Interviewer: The starting design is a 94-residue minibinder: GLTIEEVPLEEAPPFPDDFEILRKFRITTDAGDTYLVYRVKGSLDDDEPRLGYILVNKNLVAKFTNVEANPQELVEMIKSGEIELPSGKDLDFQ

Its target is an IDEAL domain-containing protein from Bacillaceae: MEATHYDDLSIYVPKNQLDKLITKVQEDQYRIFWGFNKGNMILNIYNSEVNNKLIFKRHKGYLELIEAKLKCESVLRVLDHDIAFTDQVALQTKEDLKRDSDAVYREIDYFLMELAHFKKRDDHQAVENIKKKLHELTEEWKQLGKS

Modelled complex:
Amino acid sequence: MEATHYDDLSIYVPKNQLDKLITKVQEDQYRIFWGFNKGNMILNIYNSEVNNKLIFKRHKGYLELIEAKLKCESVLRVLDHDIAFTDQVALQTKEDLKRDSDAVYREIDYFLMELAHFKKRDDHQAVENIKKKLHELTEEWKQLGKS
Amino acid sequence: GLTIEEVPLEEAPPFPDDFEILRKFRITTDAGDTYLVYRVKGSLDDDEPRLGYILVNKNLVAKFTNVEANPQELVEMIKSGEIELPSGKDLDFQ
């Protein structure tokens, strides 16, 4: 497979699953090399031809996979078997496409400024239109906060 | 206790990145376990190369630690738990 870079991941890997993953890749004749960079743990799964890197953030009792650089399909298959990697990446991608609450909040802030402007000018129609828009945005913001 | 002794630099195991191997040591624990230790210059994940150590256990699991400690200081950091020796198939992370 071509080299593939996955970033902004949040996949939790308990110690027993990590042990199983490592055992399986070693059975496929890969070597293991652990590194530390900027507070993260980097697991290298490599042979003479390729290096696959998994970047973890360390938590009490488990690791959080936050980035992956994969160069071979055999390691990808082990990841899929043990932690459903491809499915979890696809799920996170769908969530990233959603409109987030910070974007909606910035729109609310913009229309509050517009409301103040048109109130000073006594433009009653613009004020009523903006109030309608703010109601819609506030309801959207409340729904995002429930997720 | 832990002891560390410098040993002749010989052909090192292949590592995943280009590390410049500078010196080689052996660490022996009170339990009789041994670890190979390489003073190296290199980096992970495209960062600037830095001085560090690669520690290798009997199962050939290797760990790079970016530190400028001399060998005796390294031993003290291992005793204190600041630097973990490679264990089993993975690192102990508690």

How does the binder sit?

Designer: Every structure and binding outcome here is a computational prediction, not a measurement. The binder strand carrying Ala62 and Phe64 pairs with the target's backbone at Ile32 and Trp34. Both residues, along with binder Phe15, Pro16, Phe19, Leu44 and Ile54, surround target Phe33. In the binder's tail, Leu91 and Phe93 add nonpolar contacts.

Interviewer: Binder Pro16 rests against target Phe33, Asn44 and Tyr46. Does P16V weaken binding?

Designer: Yes, it is predicted to be weaker, so the start remains our reference, the best design so far. No reliable pose emerges. Proline's ring may hold this loop in shape.

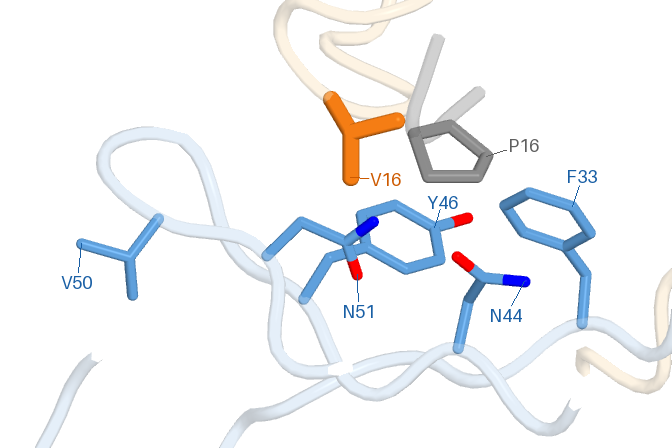
P16V, with the old side chain gray, the new one orange, and target residues including Phe33, Asn44 and Tyr46 blue. These views use one predicted model apiece and draw its polar contacts as dashes; the text counts only contacts that most of the models share.

Interviewer: Binder Phe19 touches target Phe33. Does F19V favour or disfavour binding?

Designer: It strongly disfavours predicted binding and leaves the binder's placement uncertain. Valine is probably too short to replace the ring.

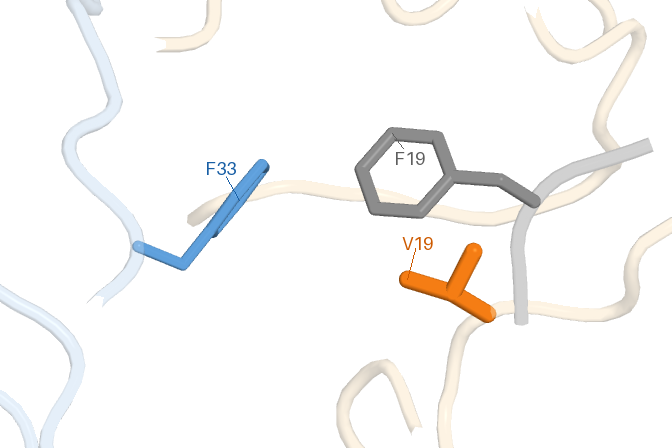
F19V beside target Phe33.

Interviewer: Binder Asp90 forms a salt bridge with target Lys15 but lies near target Asp19. Does D90S bring stronger binding?

Designer: Yes, stronger binding is predicted, and D90S joins the reference. Serine hydrogen-bonds to both residues, likely relieving repulsion between the aspartates. Binder Leu91 also gains contacts with target Lys15 and Ile22.

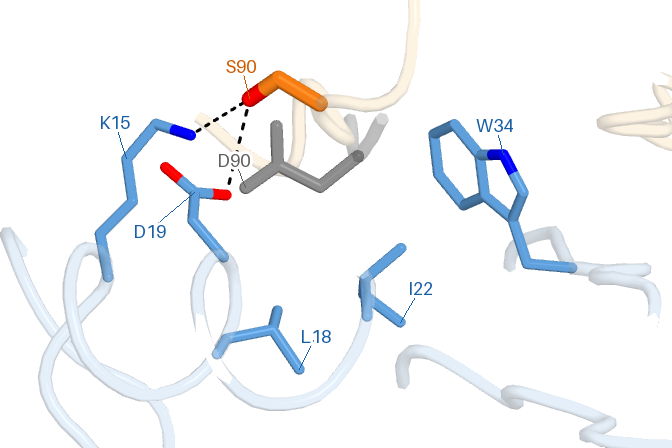
D90S with target Lys15 and Asp19.

Interviewer: Binder Pro16 now also reaches target Asn51. How does P16F rank?

Designer: Below the reference in predicted binding. Phenylalanine finds no lasting contact, and binder Asp17 loses its salt bridge to target Lys53, suggesting a displaced loop.

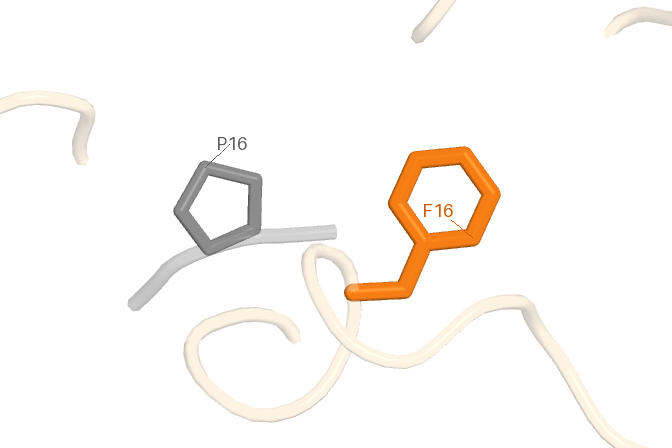
P16F, with the old binder overlaid on the new pose.

Interviewer: Binder Lys63 lies against target Trp34. Does K63Q make a weaker binder?

Designer: Yes, in the prediction. Glutamine still meets that tryptophan, but binder Pro16, Leu91 and Phe93 lose contacts, so the cost may be indirect.

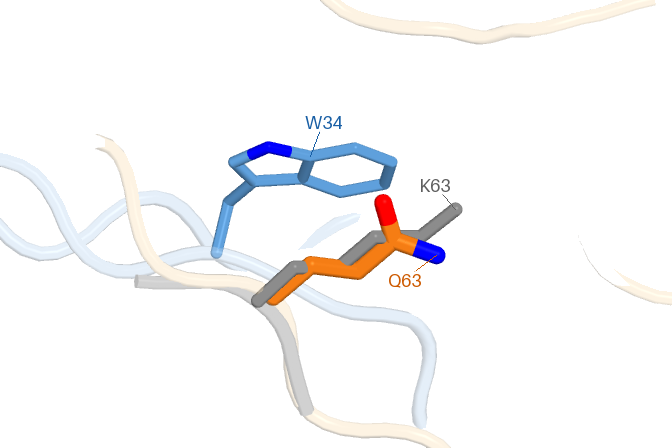
K63Q beside target Trp34.

Interviewer: Binder Ala62 touches target Phe33 and makes backbone hydrogen bonds with Ile32 and Trp34 on either side. Is A62I favourable?

Designer: It disfavours modelled binding. Isoleucine keeps the other contacts but loses the bond to target Ile32. Its bulk probably pries the strands apart.

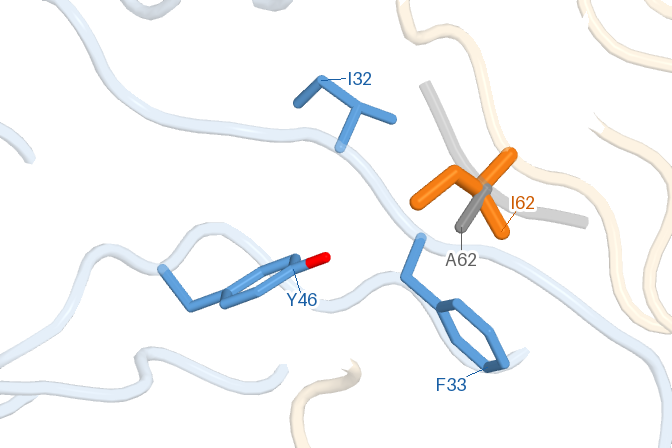
A62I with target Ile32, Phe33 and Tyr46.

Interviewer: P14D/A62F changes that alanine and binder Pro14, which grazes target Arg31 and Tyr46. Is binding stronger?

Designer: No, predicted binding weakens. Binder Asp14 makes a backbone hydrogen bond to target Tyr46, while binder Phe62 touches target Phe33 but loses its strand pairing. Crowding is plausible, though neither mutation is isolated.

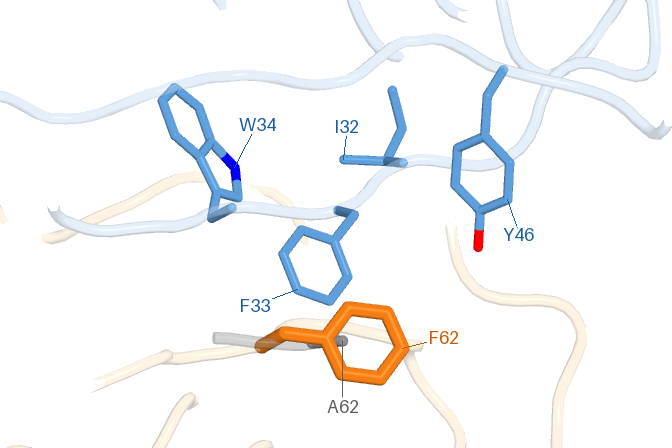
A62F, old binder overlaid on the new pose, with target Ile32, Phe33 and Trp34.

Interviewer: Where does F19Y rank, adding a hydroxyl to the ring against target Phe33?

Designer: Below the reference, as computed. The ring contact survives, but binder Pro16 and Asp17 lose contacts. Accommodating the hydroxyl may shift their loop.

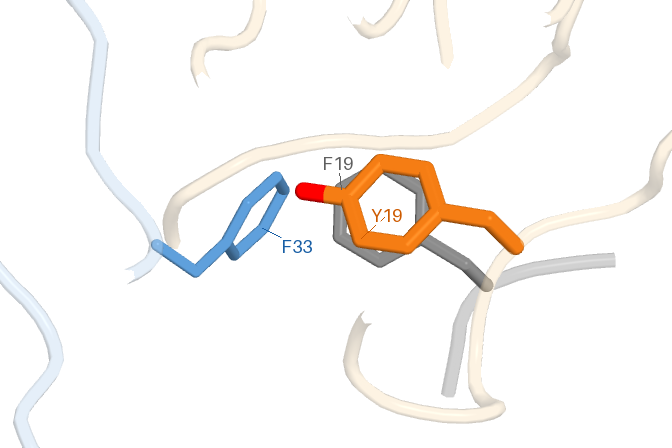
F19Y beside target Phe33.

Interviewer: Does P16L weaken binding by replacing the proline against target Phe33, Asn44, Tyr46 and Asn51?

Designer: Yes, weaker binding is expected. Leucine reaches all but target Tyr46, and binder Asp17 loses its salt bridge. Being nonpolar is apparently no substitute for proline's shape.

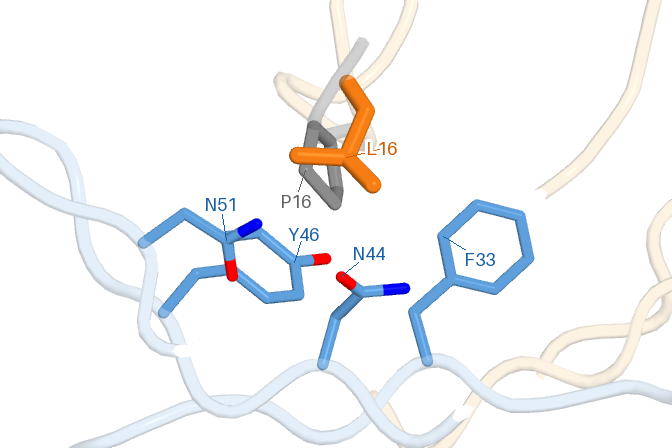
P16L with target Phe33, Asn44, Tyr46 and Asn51.

Interviewer: Binder Asp47 bonds with target Asn37 and Lys38, while binder Leu91 contacts target Lys15, Ile22, Trp34 and Met41. Does D47Y/L91M favour binding?

Designer: The prediction disfavours it. Tyrosine leans on target Asn37 without the hydrogen bond or salt bridge, and methionine retains only target Trp34 and Met41. Either loss could matter.

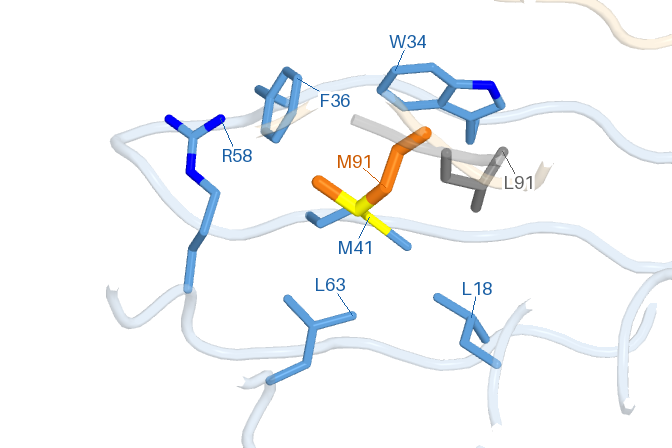
L91M, old binder overlaid on the new pose, with target Trp34 and Met41.

Interviewer: With D90S in place, does F19V, removing the ring against target Phe33, strengthen binding?

Designer: No, computed binding weakens. Valine has no stable target contact, and binder Leu44 loses packing too. The ring may support the surrounding cluster.

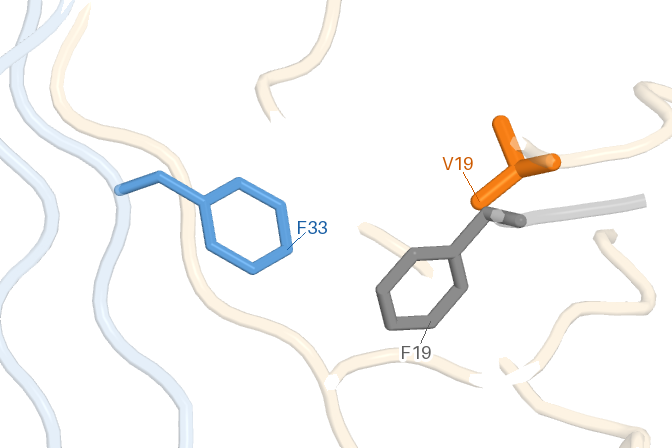
F19V with target Phe33.

Interviewer: How does D47W rank, replacing the aspartate that pairs with target Asn37 and Lys38?

Designer: It is predicted to fall below the reference. Tryptophan meets target Phe36 and hydrogen-bonds to target Asn37, but the salt bridge disappears. Charge seems more useful here than bulk.

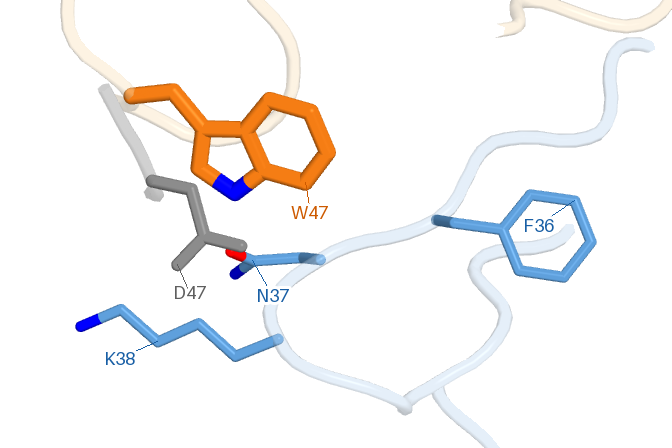
D47W with target Phe36, Asn37 and Lys38.

Interviewer: Binder Leu44 contacts target Phe33, Trp34, Gly35, Ile42 and Lys53, and binder Phe93 touches target Lys15, Leu18, Tyr62 and Leu63. Is L44F/F93Y weaker?

Designer: It is predicted to be stronger, in fact, and both mutations enter the reference. Binder Phe44 keeps leucine's packing partners. Binder Tyr93 adds target Phe36, Met41 and Arg58, with a backbone hydrogen bond to that arginine. Binder Asp17 and Asp45 also gain bonds to target Asn44 and Lys53, respectively. The larger side chains may fill the interface better, but the credit cannot be divided.

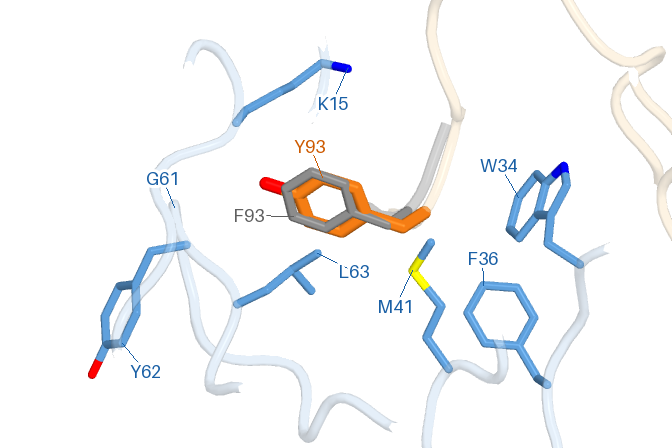
F93Y with target Lys15, Phe36, Met41 and Leu63.

Interviewer: F44L/L60G removes that new ring beside target Phe33 and changes binder Leu60, which brushes target Arg31 and Ile32. Favourable or unfavourable?

Designer: Strongly unfavourable for predicted binding. Binder Leu44 keeps most of the packing and Gly60 only skims the target, while the new aspartate bonds vanish. Glycine may also loosen the binder's pairing strand, so this round does not isolate the ring's value.

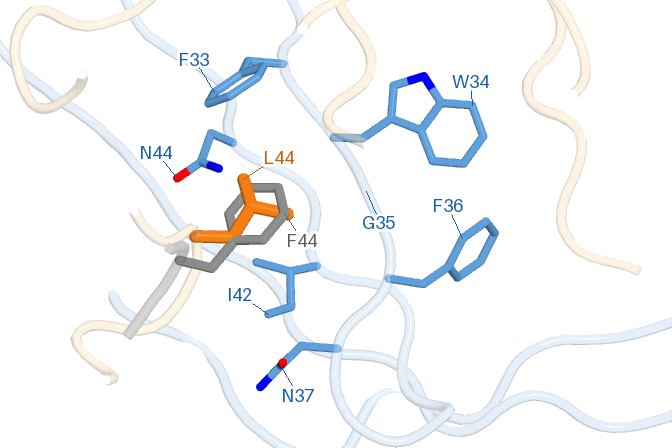
F44L with target Phe33, Trp34, Gly35 and Ile42.

Interviewer: Does K63Y, replacing the lysine against target Trp34, bring stronger binding?

Designer: No, modelled binding weakens greatly. Tyrosine makes a backbone hydrogen bond with the tryptophan but loses the packing. Lysine's long, flexible chain or its charge may suit this spot better than tyrosine or glutamine does.

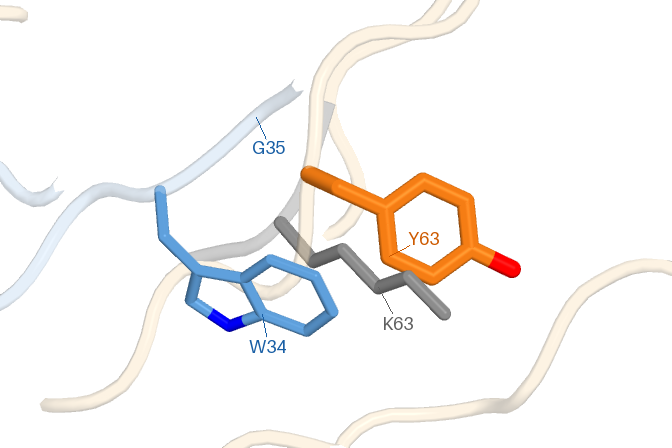
K63Y with target Trp34 and Gly35.

Interviewer: Binder Pro16 still sits by target Phe33 and Tyr46, and binder Leu91 touches target Leu18, Ile22, Trp34, Met41 and Leu43. Where does P16E/L91Y rank?

Designer: Far below the reference in the prediction, with no dependable pose to explain why. Losing proline fits earlier rounds, though tyrosine might also crowd leucine's pocket.

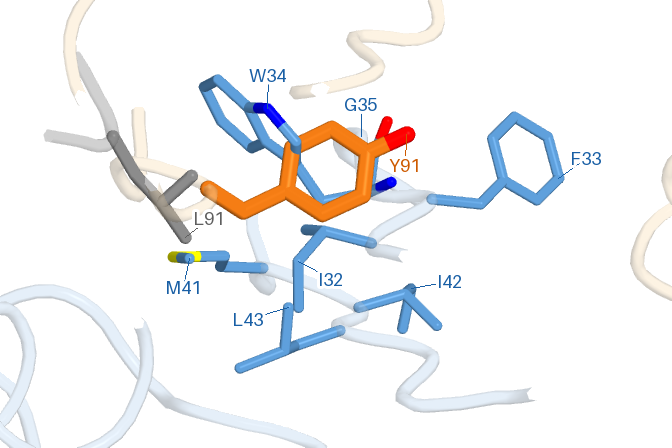
L91Y overlaid on the earlier pose, with target Trp34, Met41 and Leu43.

Interviewer: Binder Glu11 has no persistent target contact, and binder Lys89 only skims target Ile22, Thr23 and Gln26. Does E11D/K89N weaken binding?

Designer: No, it strengthens predicted binding and becomes the reference. Binder Asn89 settles against target Ile22 and hydrogen-bonds to target Gln26, while binder Asp11 stays uninvolved. That suggests the shorter, neutral asparagine suits this helix, although its effect is not isolated.

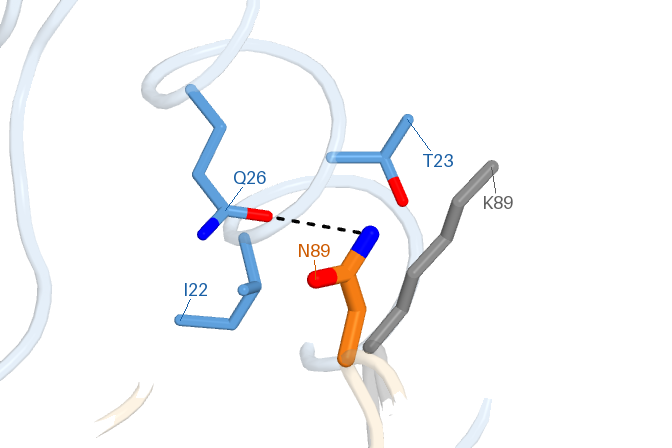
K89N with target Ile22, Thr23 and Gln26.

Interviewer: Binder Pro16 and Ile54 both press against target Phe33. Does P16I/I54V favour binding?

Designer: It heavily disfavours computed binding, and no trustworthy pose results. Either mutation could disturb the cluster around that ring.

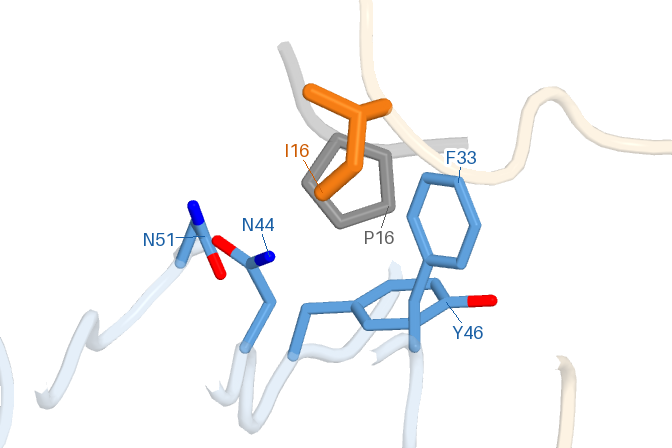
P16I with target Phe33, Asn44, Tyr46 and Asn51.

Interviewer: Which design comes out best overall?

Designer: The one carrying E11D/L44F/K89N/D90S/F93Y, which has a confidently modelled interface and is predicted to bind far better than the start: GLTIEEVPLEDAPPFPDDFEILRKFRITTDAGDTYLVYRVKGSFDDDEPRLGYILVNKNLVAKFTNVEANPQELVEMIKSGEIELPSGNSLDYQ

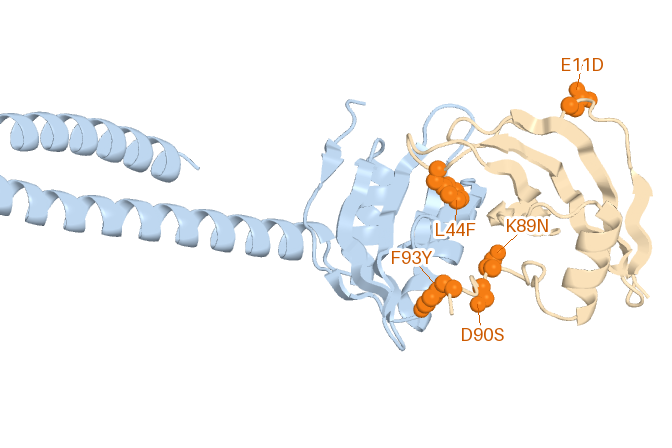
The final complex, with the target pale blue, the binder pale orange and the changed side chains as orange spheres.

Interviewer: What does this target want from a binder?

Designer: The predictions favour a strand paired with target Ile32 and Trp34, with a small alanine at binder position 62 and lysine at 63. Around target Phe33, they favour a nonpolar cluster that includes the binder's rigid Pro16 and aromatic Phe19. Binder Asp47 supplies a negative charge opposite target Lys38.

In the binder's tail, they favour a small, neutral hydrogen-bonding residue at 90, with leucine retained at 91. Aromatic Phe44 and Tyr93 are supported as a pair, as is polar Asn89 together with Asp11.

They argue against replacing binder Pro16, shrinking Phe19 or adding a hydroxyl to it, enlarging Ala62, trading Asp47 for an aromatic, or placing a negative charge beside target Asp19.